Student: The target is acyl carrier protein from Lactobacillales: MTFEKIQAIIVDQLDKEEAEVQLTTNFREDLEADSLDLFQIINDIEDEFDIKIETEEGLNTVQDIVNFVEAELKNK

The starting binder is a nanobody, numbered sequentially along its chain: QLQLVESGGGLVQAGGSMRLSCAASRNIIDYTMGWHRQAPGKQRELVAKIRGTRTYYADSVKGRFTISRDNTKNTVYLQMNSLKVEDTAVYYCAAGWYPNDGIYWGQGTQVTVSS

The two are predicted to dock like this:
């Protein structure tokens, strides 16, 4: 659900395979993402879940984003 | 730090062309450079980016817009062809490096496409 939607956004934005995008996957080290990539991924996640993500700090892995999104959804 | 100044925006008729320029205050060879746009009431969205020789385009502009860079002039360009009314937005130049290192933004240049 949350992971699967986030995975789909990352796969589409970075043109990667689903298998490359797992909870332990690191944006910089594993996906060769740059700050513009992460900016757009965050925008798409904000739209998908109707939440605000004010900082990219501490969002290094897919798990980090999933945890953040789930915490934000819990507080809505 | 890195300063980015856009130019080339203005009014253009639908179907027309326009070229935006972004002058950087220092060497940009190691940055990912991009163009983003923001229409009133919408999120700022990535239009195109270039890292080395690799380019990326949003689906909405693919085939119509071309990003390029001249590292000797520290300048990035966005050639916009076959412009549509929905391309109307403020266009921002952006420079990025690693995730979480932030993004340098220009002040933006208005592009208005009239029918």
């Amino acid at each position: 659900m949350t992971f699967e939607k986030i995975q789909a956004i990352i796969v589409d934005q970075l043109d990667k395979e689903e298998a490359e995008v797992q909870l332990t996957t690191n944006f910089r080290e594993d996906l060769e993402a740059d700050s513009l990539d992460l900016f757009q991924i965050i925008n798409d996640i904000e739209d998908e879940f109707d939440i605000k993500i004010e900082t990219e700090e501490g969002l290094n892995t897919v798990q980090d984003i999933v945890n953040f999104v789930e915490a934000e959804l819990k507080n809505k | 730090q890195l300063q980015l100044v856009e130019s080339g925006g203005g009014l253009v008729q639908a179907g027309g062309s326009m070229r935006l320029s972004c002058a950087a205050s220092r060497n940009i060879i190691d940055y990912t450079m991009g163009w983003h746009r923001q229409a009133p009431g919408k999120q700022r969205e990535l239009v195109a980016k270039i890292r080395g020789t690799r380019t990326y385009y949003a689906d909405s502009v693919k085939g119509r817009f071309t990003i390029s860079r001249d590292n000797t002039k520290n300048t990035v360009y966005l050639q916009m062809n076959s412009l549509k009314v929905e391309d109307t937005a403020v266009y921002y130049c952006a420079a990025g490096w690693y995730p979480n290192d932030g993004i340098y933004w220009g002040q933006g240049t208005q592009v208005t496409v009239s029918s």

How does it sit?

Tutor: Every structure and binding outcome here is computed, not observed. The binder's Lys49 forms salt bridges with target Asp34 and Asp37, while its CDR3 backbone hydrogen-bonds to target Ser35. Binder His36, Ile103 and Trp105 cover a hydrophobic helical patch, target Leu36 and Phe39. Framework residues Gln43, Arg44 and Leu46 add hydrogen bonds farther along that helix.

Student: Does changing Lys49 to Arg, Tyr98 to Lys and Gly102 to Ser damage binding?

Tutor: It doesn't; predicted binding is stable. Arg49, in CDR2, keeps the salt bridge to target Asp37 but trades the one to Asp34 for hydrogen bonds to Gln13. Position 98 swaps packing against target Arg28 for a backbone bond to Ser35. Gains and losses may cancel, and the start remains the running best.

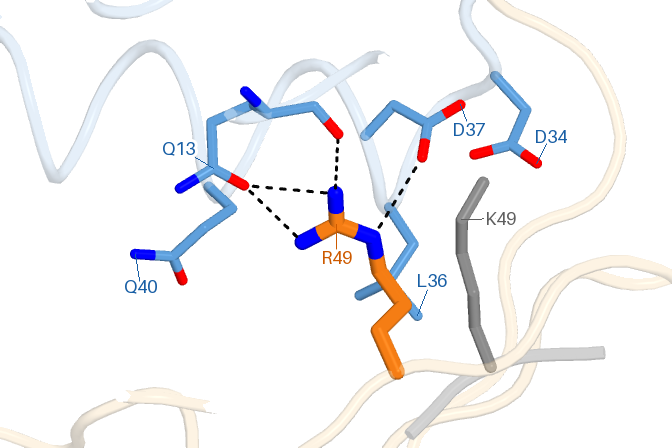
Lys49 to Arg, with the old side chain gray, the new one orange, and target residues including Gln13, Asp34 and Asp37 blue. Dashes in these pictures mark polar contacts in a single prediction; the description keeps to bonds found in a majority of the models.

Student: Does Gly102 to Asn weaken the interaction?

Tutor: Yes, it is predicted to. This CDR3 glycine bonds to target Ser35 through its backbone. Asparagine may suit the loop's shape poorly, but the mutant has no reliable pose to check.

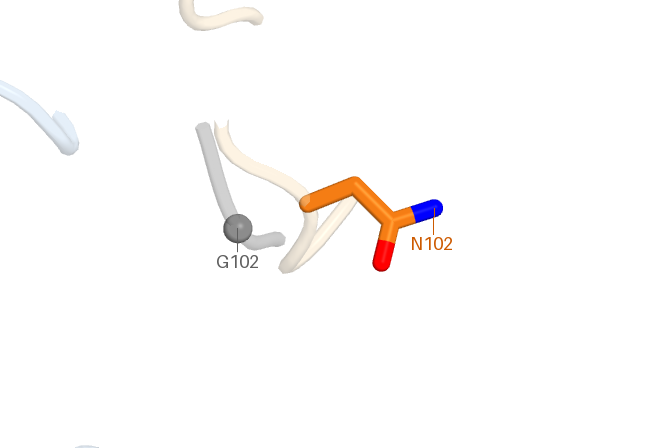
Gly102 to Asn, overlaid on the earlier pose.

Student: Does Asn100 to Tyr bring stronger binding than the running best?

Tutor: No, predicted binding weakens. Asn100, in CDR3, hydrogen-bonds to target Asn60 and the backbone of Leu59. A bulky ring may be unable to copy those bonds, though the mutant's placement is uncertain.

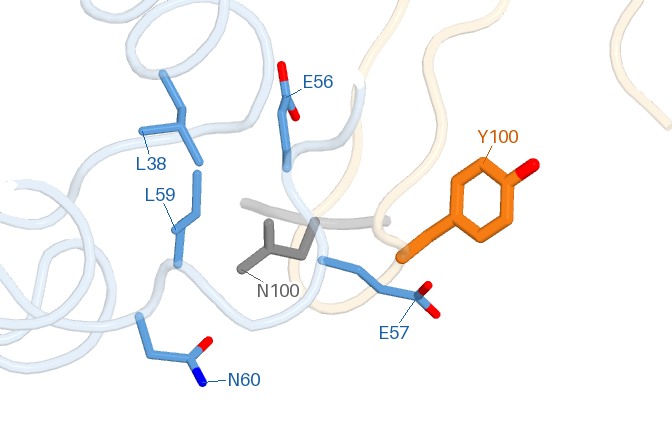
Asn100 to Tyr, overlaid near target Leu59 and Asn60.

Student: Is Arg51 to His with Ile103 to Asn harmful or helpful?

Tutor: Harmful, the predictions suggest. Arg51 bonds to the backbone of target Glu32, and Ile103 rests against target Ser35, Leu36 and Phe39. Polar asparagine probably suits that patch badly, but the changes come together and yield no dependable pose.

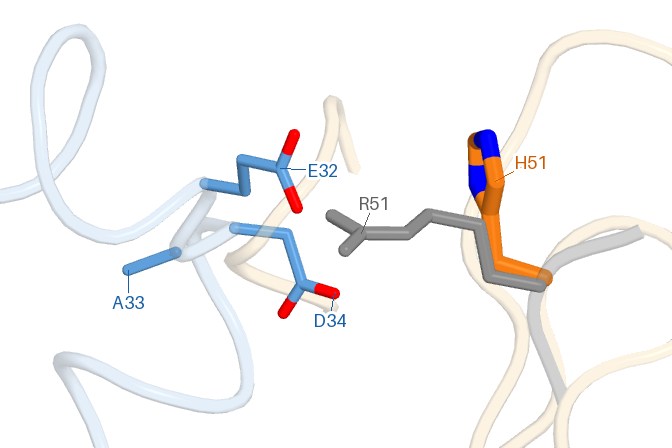
Arg51 to His, overlaid near target Glu32 and Asp34.

Student: Assess whether Thr32 to Ile, Lys49 to Asn and Pro99 to Met damage binding.

Tutor: They don't; computed binding holds, but in a different pose. Binder positions 32 and 49 leave target Asp34 and Leu36 for Phe39, and Met99 finds no steady partner. Losing lysine's salt bridges may free the binder to shift. Nothing is carried forward.

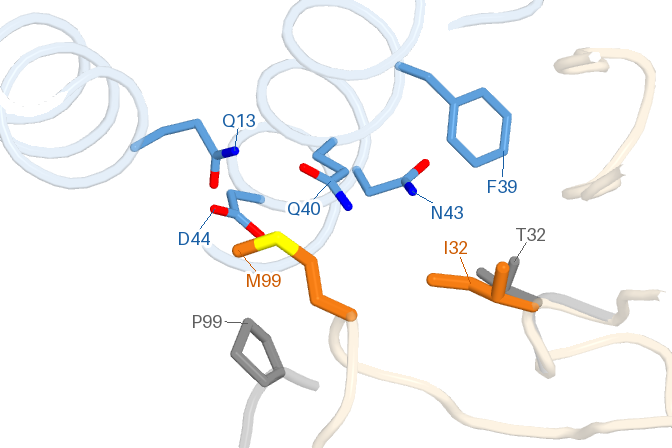
Pro99 to Met and Thr32 to Ile, with target Phe39 and Gln40 and the old binder overlaid on the new pose.

Student: Do Gly96 to Ser and Asn100 to Asp weaken the interaction?

Tutor: Yes, the modelled interaction weakens, with no clear pose. Gly96 only grazes target Ser35 and Leu36. Serine might crowd that spot, or aspartate, replacing a neutral hydrogen-bonding amide, might be repelled by this acidic target.

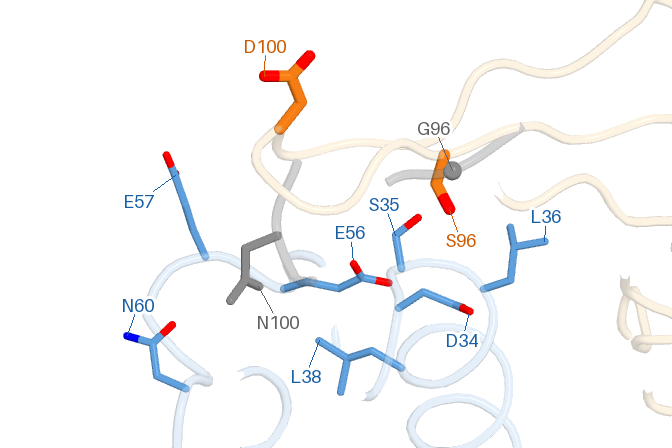
Asn100 to Asp and Gly96 to Ser, overlaid near target Ser35, Glu56 and Asn60.

Student: Does Tyr98 to Glu strengthen binding?

Tutor: No; predicted binding about matches the running best, which stays. Glutamate keeps the packing against target Arg28 and adds a salt bridge, perhaps offset by the cost of drawing charges out of water.

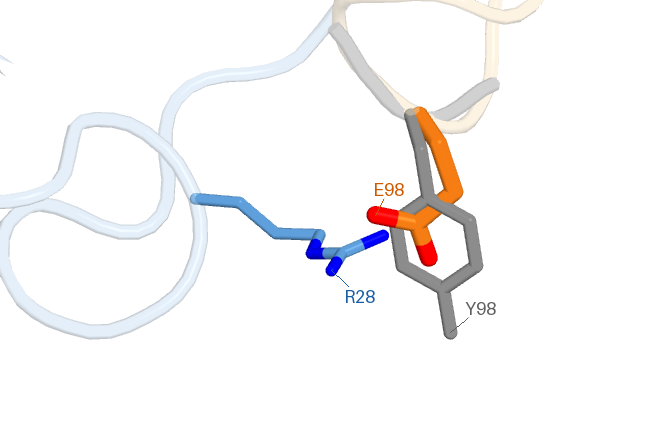
Tyr98 to Glu beside target Arg28.

Student: Are Thr32 to Tyr, Trp97 to Ser and Pro99 to Met harmful or helpful?

Tutor: Harmful, by prediction. Thr32, in CDR1, lies against target Asp34 and Leu36, Trp97 bonds to target Ser35, and Pro99 packs nearby. Tyrosine could crowd the interface, or losing proline could loosen CDR3, but no trustworthy pose settles it.

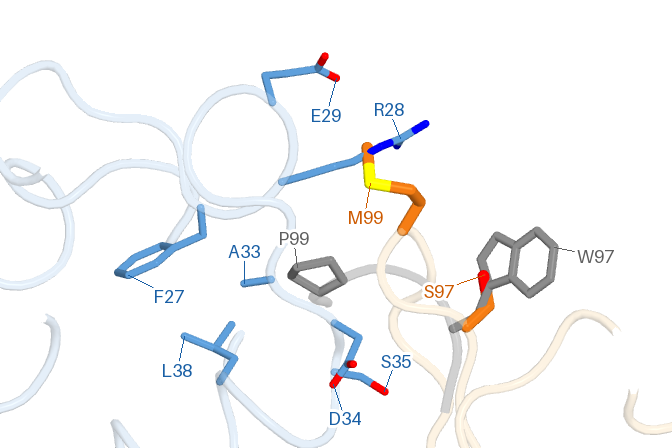
Pro99 to Met and Trp97 to Ser, overlaid near target Arg28, Asp34 and Ser35.

Student: Assess whether Arg51 to Tyr damages binding.

Tutor: It doesn't; predicted binding improves, making this the running best. The bond to target Glu32 goes, and Tyr51 makes no lasting contact. The benefit may be indirect: binder Lys49 now packs against target Asp34, and binder Tyr56 hydrogen-bonds to target Gln13.

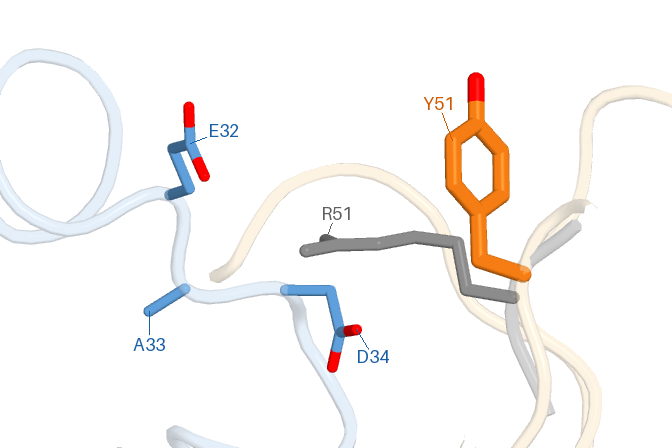
Arg51 to Tyr near target Glu32 and Asp34.

Student: Do Tyr51 to Arg, Trp97 to Gln and Gly102 to Pro weaken the interaction?

Tutor: Yes, they are expected to. Arg51 regains target Glu32, but positions 97 and 102 lose their backbone bonds to target Ser35, and Lys49 loses its bridge to target Asp34. Proline, which lacks a backbone amide hydrogen, is a plausible suspect, though not isolated here.

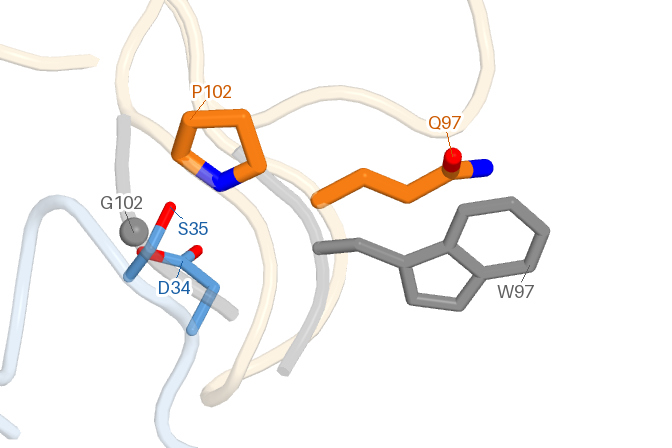
Trp97 to Gln and Gly102 to Pro beside target Asp34 and Ser35.

Student: Do Thr32 to Asn, Arg54 to Tyr and Gly102 to His bring stronger binding?

Tutor: No, computed binding weakens greatly. The old residues bond to target Asp34, Glu32 and Ser35 respectively. Tyrosine cannot replace Arg54's salt bridge, and histidine may be too bulky, but the pose is unresolved and no single change can be blamed.

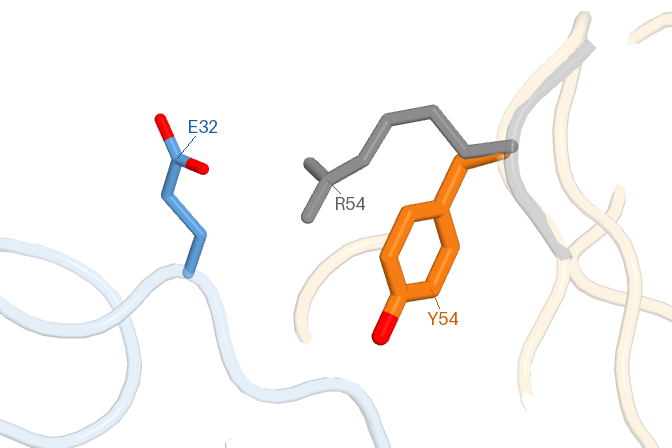
Arg54 to Tyr, overlaid near target Glu32.

Student: Is Gly102 to Pro alone harmful or helpful?

Tutor: Very harmful in the predictions, leaving no credible pose. Proline probably removes the backbone bond to target Ser35 and constrains the loop.

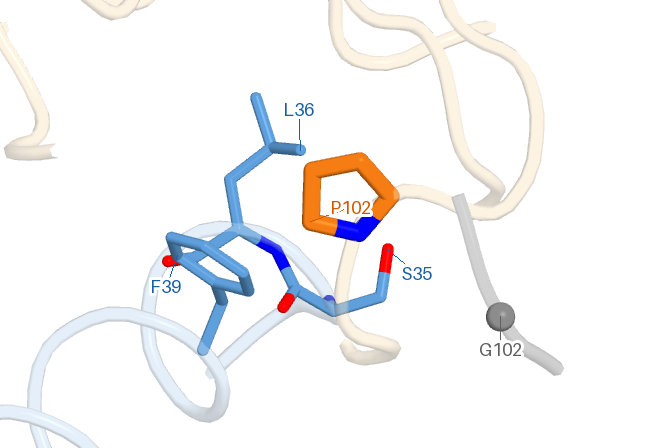
Gly102 to Pro, overlaid near target Ser35, Leu36 and Phe39.

Student: Do Lys49 to Tyr, Tyr56 to Asn and Pro99 to Trp damage binding?

Tutor: They do; predicted binding suffers badly, and placement is uncertain. The charge pairing with target Asp34 and Asp37 disappears, shorter Asn56 may miss target Gln13, and tryptophan may not fit proline's place against target Arg28 and Ala33. Any could contribute.

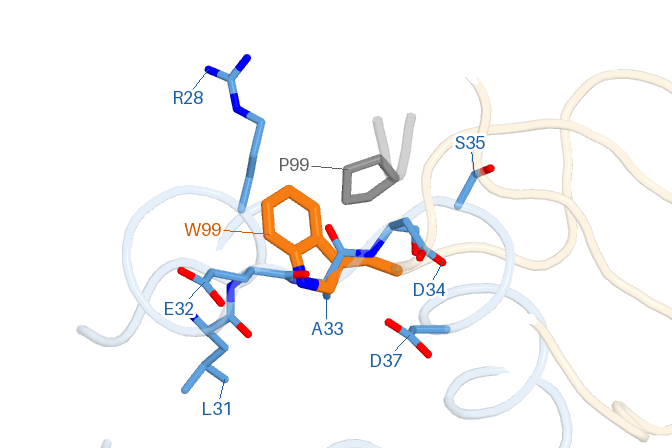
Pro99 to Trp, overlaid near target Arg28, Ala33 and Asp34.

Student: Do Thr32 to Ala, Trp97 to Gln and Gly102 to Ser weaken the interaction?

Tutor: No, the modelled interaction tightens, and all three are kept. Ala32 gives up a hydrogen bond to target Asp34, while Gln97 and Ser102 hold target Ser35 through their backbones. Binder Pro99 loses packing as Tyr98 settles against target Glu32 and Asp34 and bonds to the backbone of Arg28. CDR3 may sit better, but the credit belongs to the set.

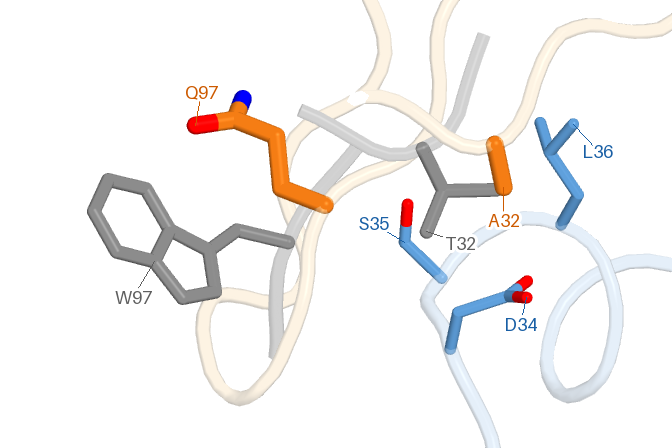
Trp97 to Gln and Thr32 to Ala beside target Asp34, Ser35 and Leu36.

Student: Do Tyr56 to Arg, Asp101 to Phe and Ser102 to Thr strengthen binding over that running best?

Tutor: No, predicted binding weakens. Arg56 gains a salt bridge to target Asp15, and Thr102 retains the bond to target Ser35. However, Phe101 replaces a salt bridge to target Arg28 with packing, a loss that may outweigh the gains.

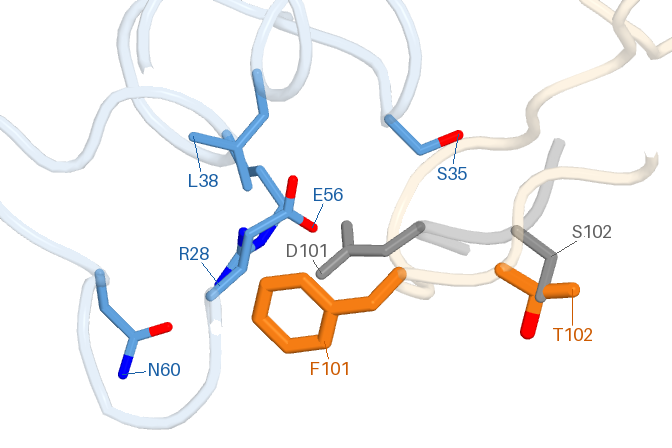
Asp101 to Phe and Ser102 to Thr near target Arg28, Ser35 and Leu38.

Student: Is Tyr51 to Arg alone harmful or helpful?

Tutor: Helpful, according to the predictions, and it is carried forward. Where tyrosine has no steady partner, arginine bonds to the backbone of target Glu32 and now also forms a salt bridge with Asp34. That bridge is absent in the starting design, so the intervening changes may explain the reversed preference.

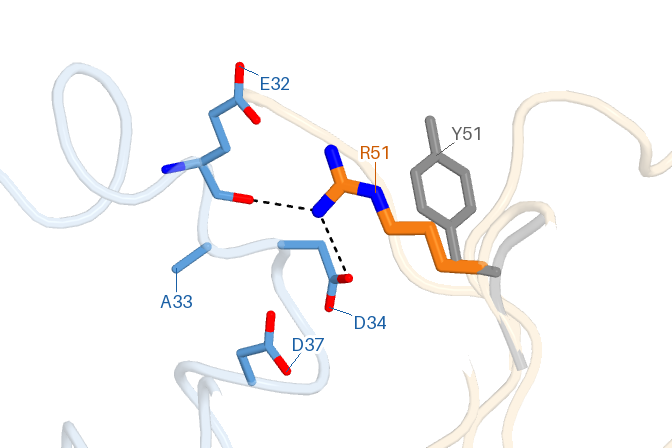
Tyr51 to Arg beside target Glu32 and Asp34.

Student: Assess whether Ala32 to Ile and Gln97 to Thr damage binding.

Tutor: They don't; computed binding improves, and both are kept. Ile32 reaches target Leu36 as well as Asp34, plausibly improving hydrophobic packing, while Thr97 preserves the backbone bonds to target Ser35. Binder Gln43 also switches its hydrogen bonding from target Glu46 to Asn43 and Asp47. Neither change is tested alone.

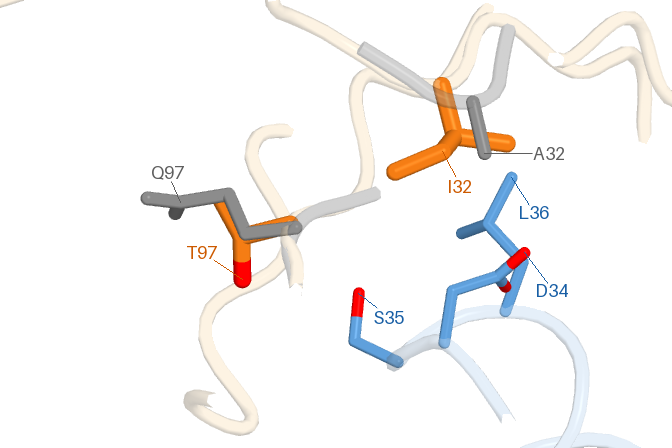
Gln97 to Thr and Ala32 to Ile beside target Asp34, Ser35 and Leu36.

Student: Do Gly96 to Glu and Tyr98 to Ser weaken the interaction?

Tutor: Yes, the predicted interaction weakens and the pose shifts. Glu96 has no stable contact, and Ser98 merely brushes target Asp44 and Asp47. Losing the ring's packing around target Arg28, or adding negative charge near an acidic surface, could be responsible.

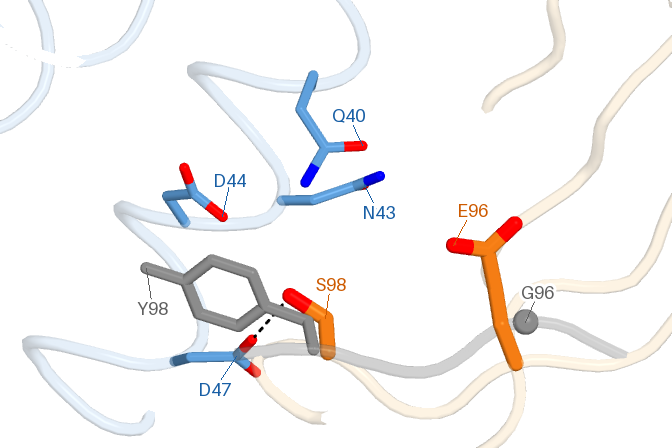
Tyr98 to Ser and Gly96 to Glu, with target Asp44 and Asp47 and the old binder overlaid on the new pose.

Student: Which design ranks highest overall?

Tutor: The one carrying Thr32 to Ile, Trp97 to Thr and Gly102 to Ser: QLQLVESGGGLVQAGGSMRLSCAASRNIIDYIMGWHRQAPGKQRELVAKIRGTRTYYADSVKGRFTISRDNTKNTVYLQMNSLKVEDTAVYYCAAGTYPNDSIYWGQGTQVTVSS

It is predicted to bind far better than the start, with a confidently modelled interface.

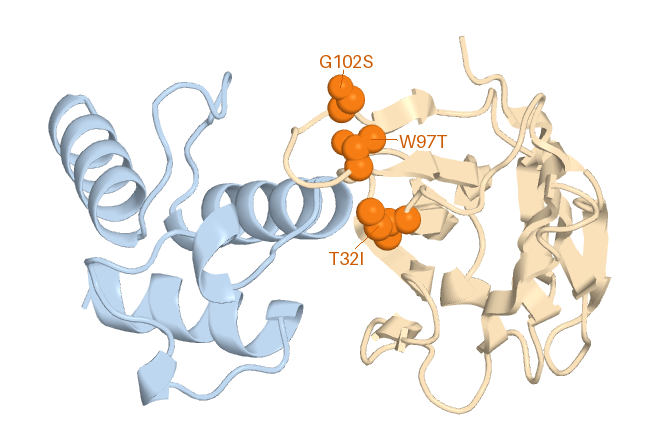
The final complex, target pale blue and binder pale orange, with side chains that differ from the start as orange spheres.

Student: What does this target want from a binder?

Tutor: The predictions favor positive side chains at binder positions 49 and 51, facing the target's acidic Glu32, Asp34 and Asp37, although the preference at 51 depends on its surroundings. They favor hydrophobic or aromatic cover for target Leu36 and Phe39, supplied by binder Ile32, His36, Ile103 and Trp105. Binder Tyr98 and Asp101 offer target Arg28 a ring and an opposite charge.

Target Ser35 is held by the binder's backbone at 97 and 102. Position 97 accepts several side chains, while 102 does best with glycine or serine. The predictions disfavor proline or asparagine at 102 and tyrosine at 100. Less certainly, because those changes come in groups, they also disfavor replacing Gly96 or making 103 polar.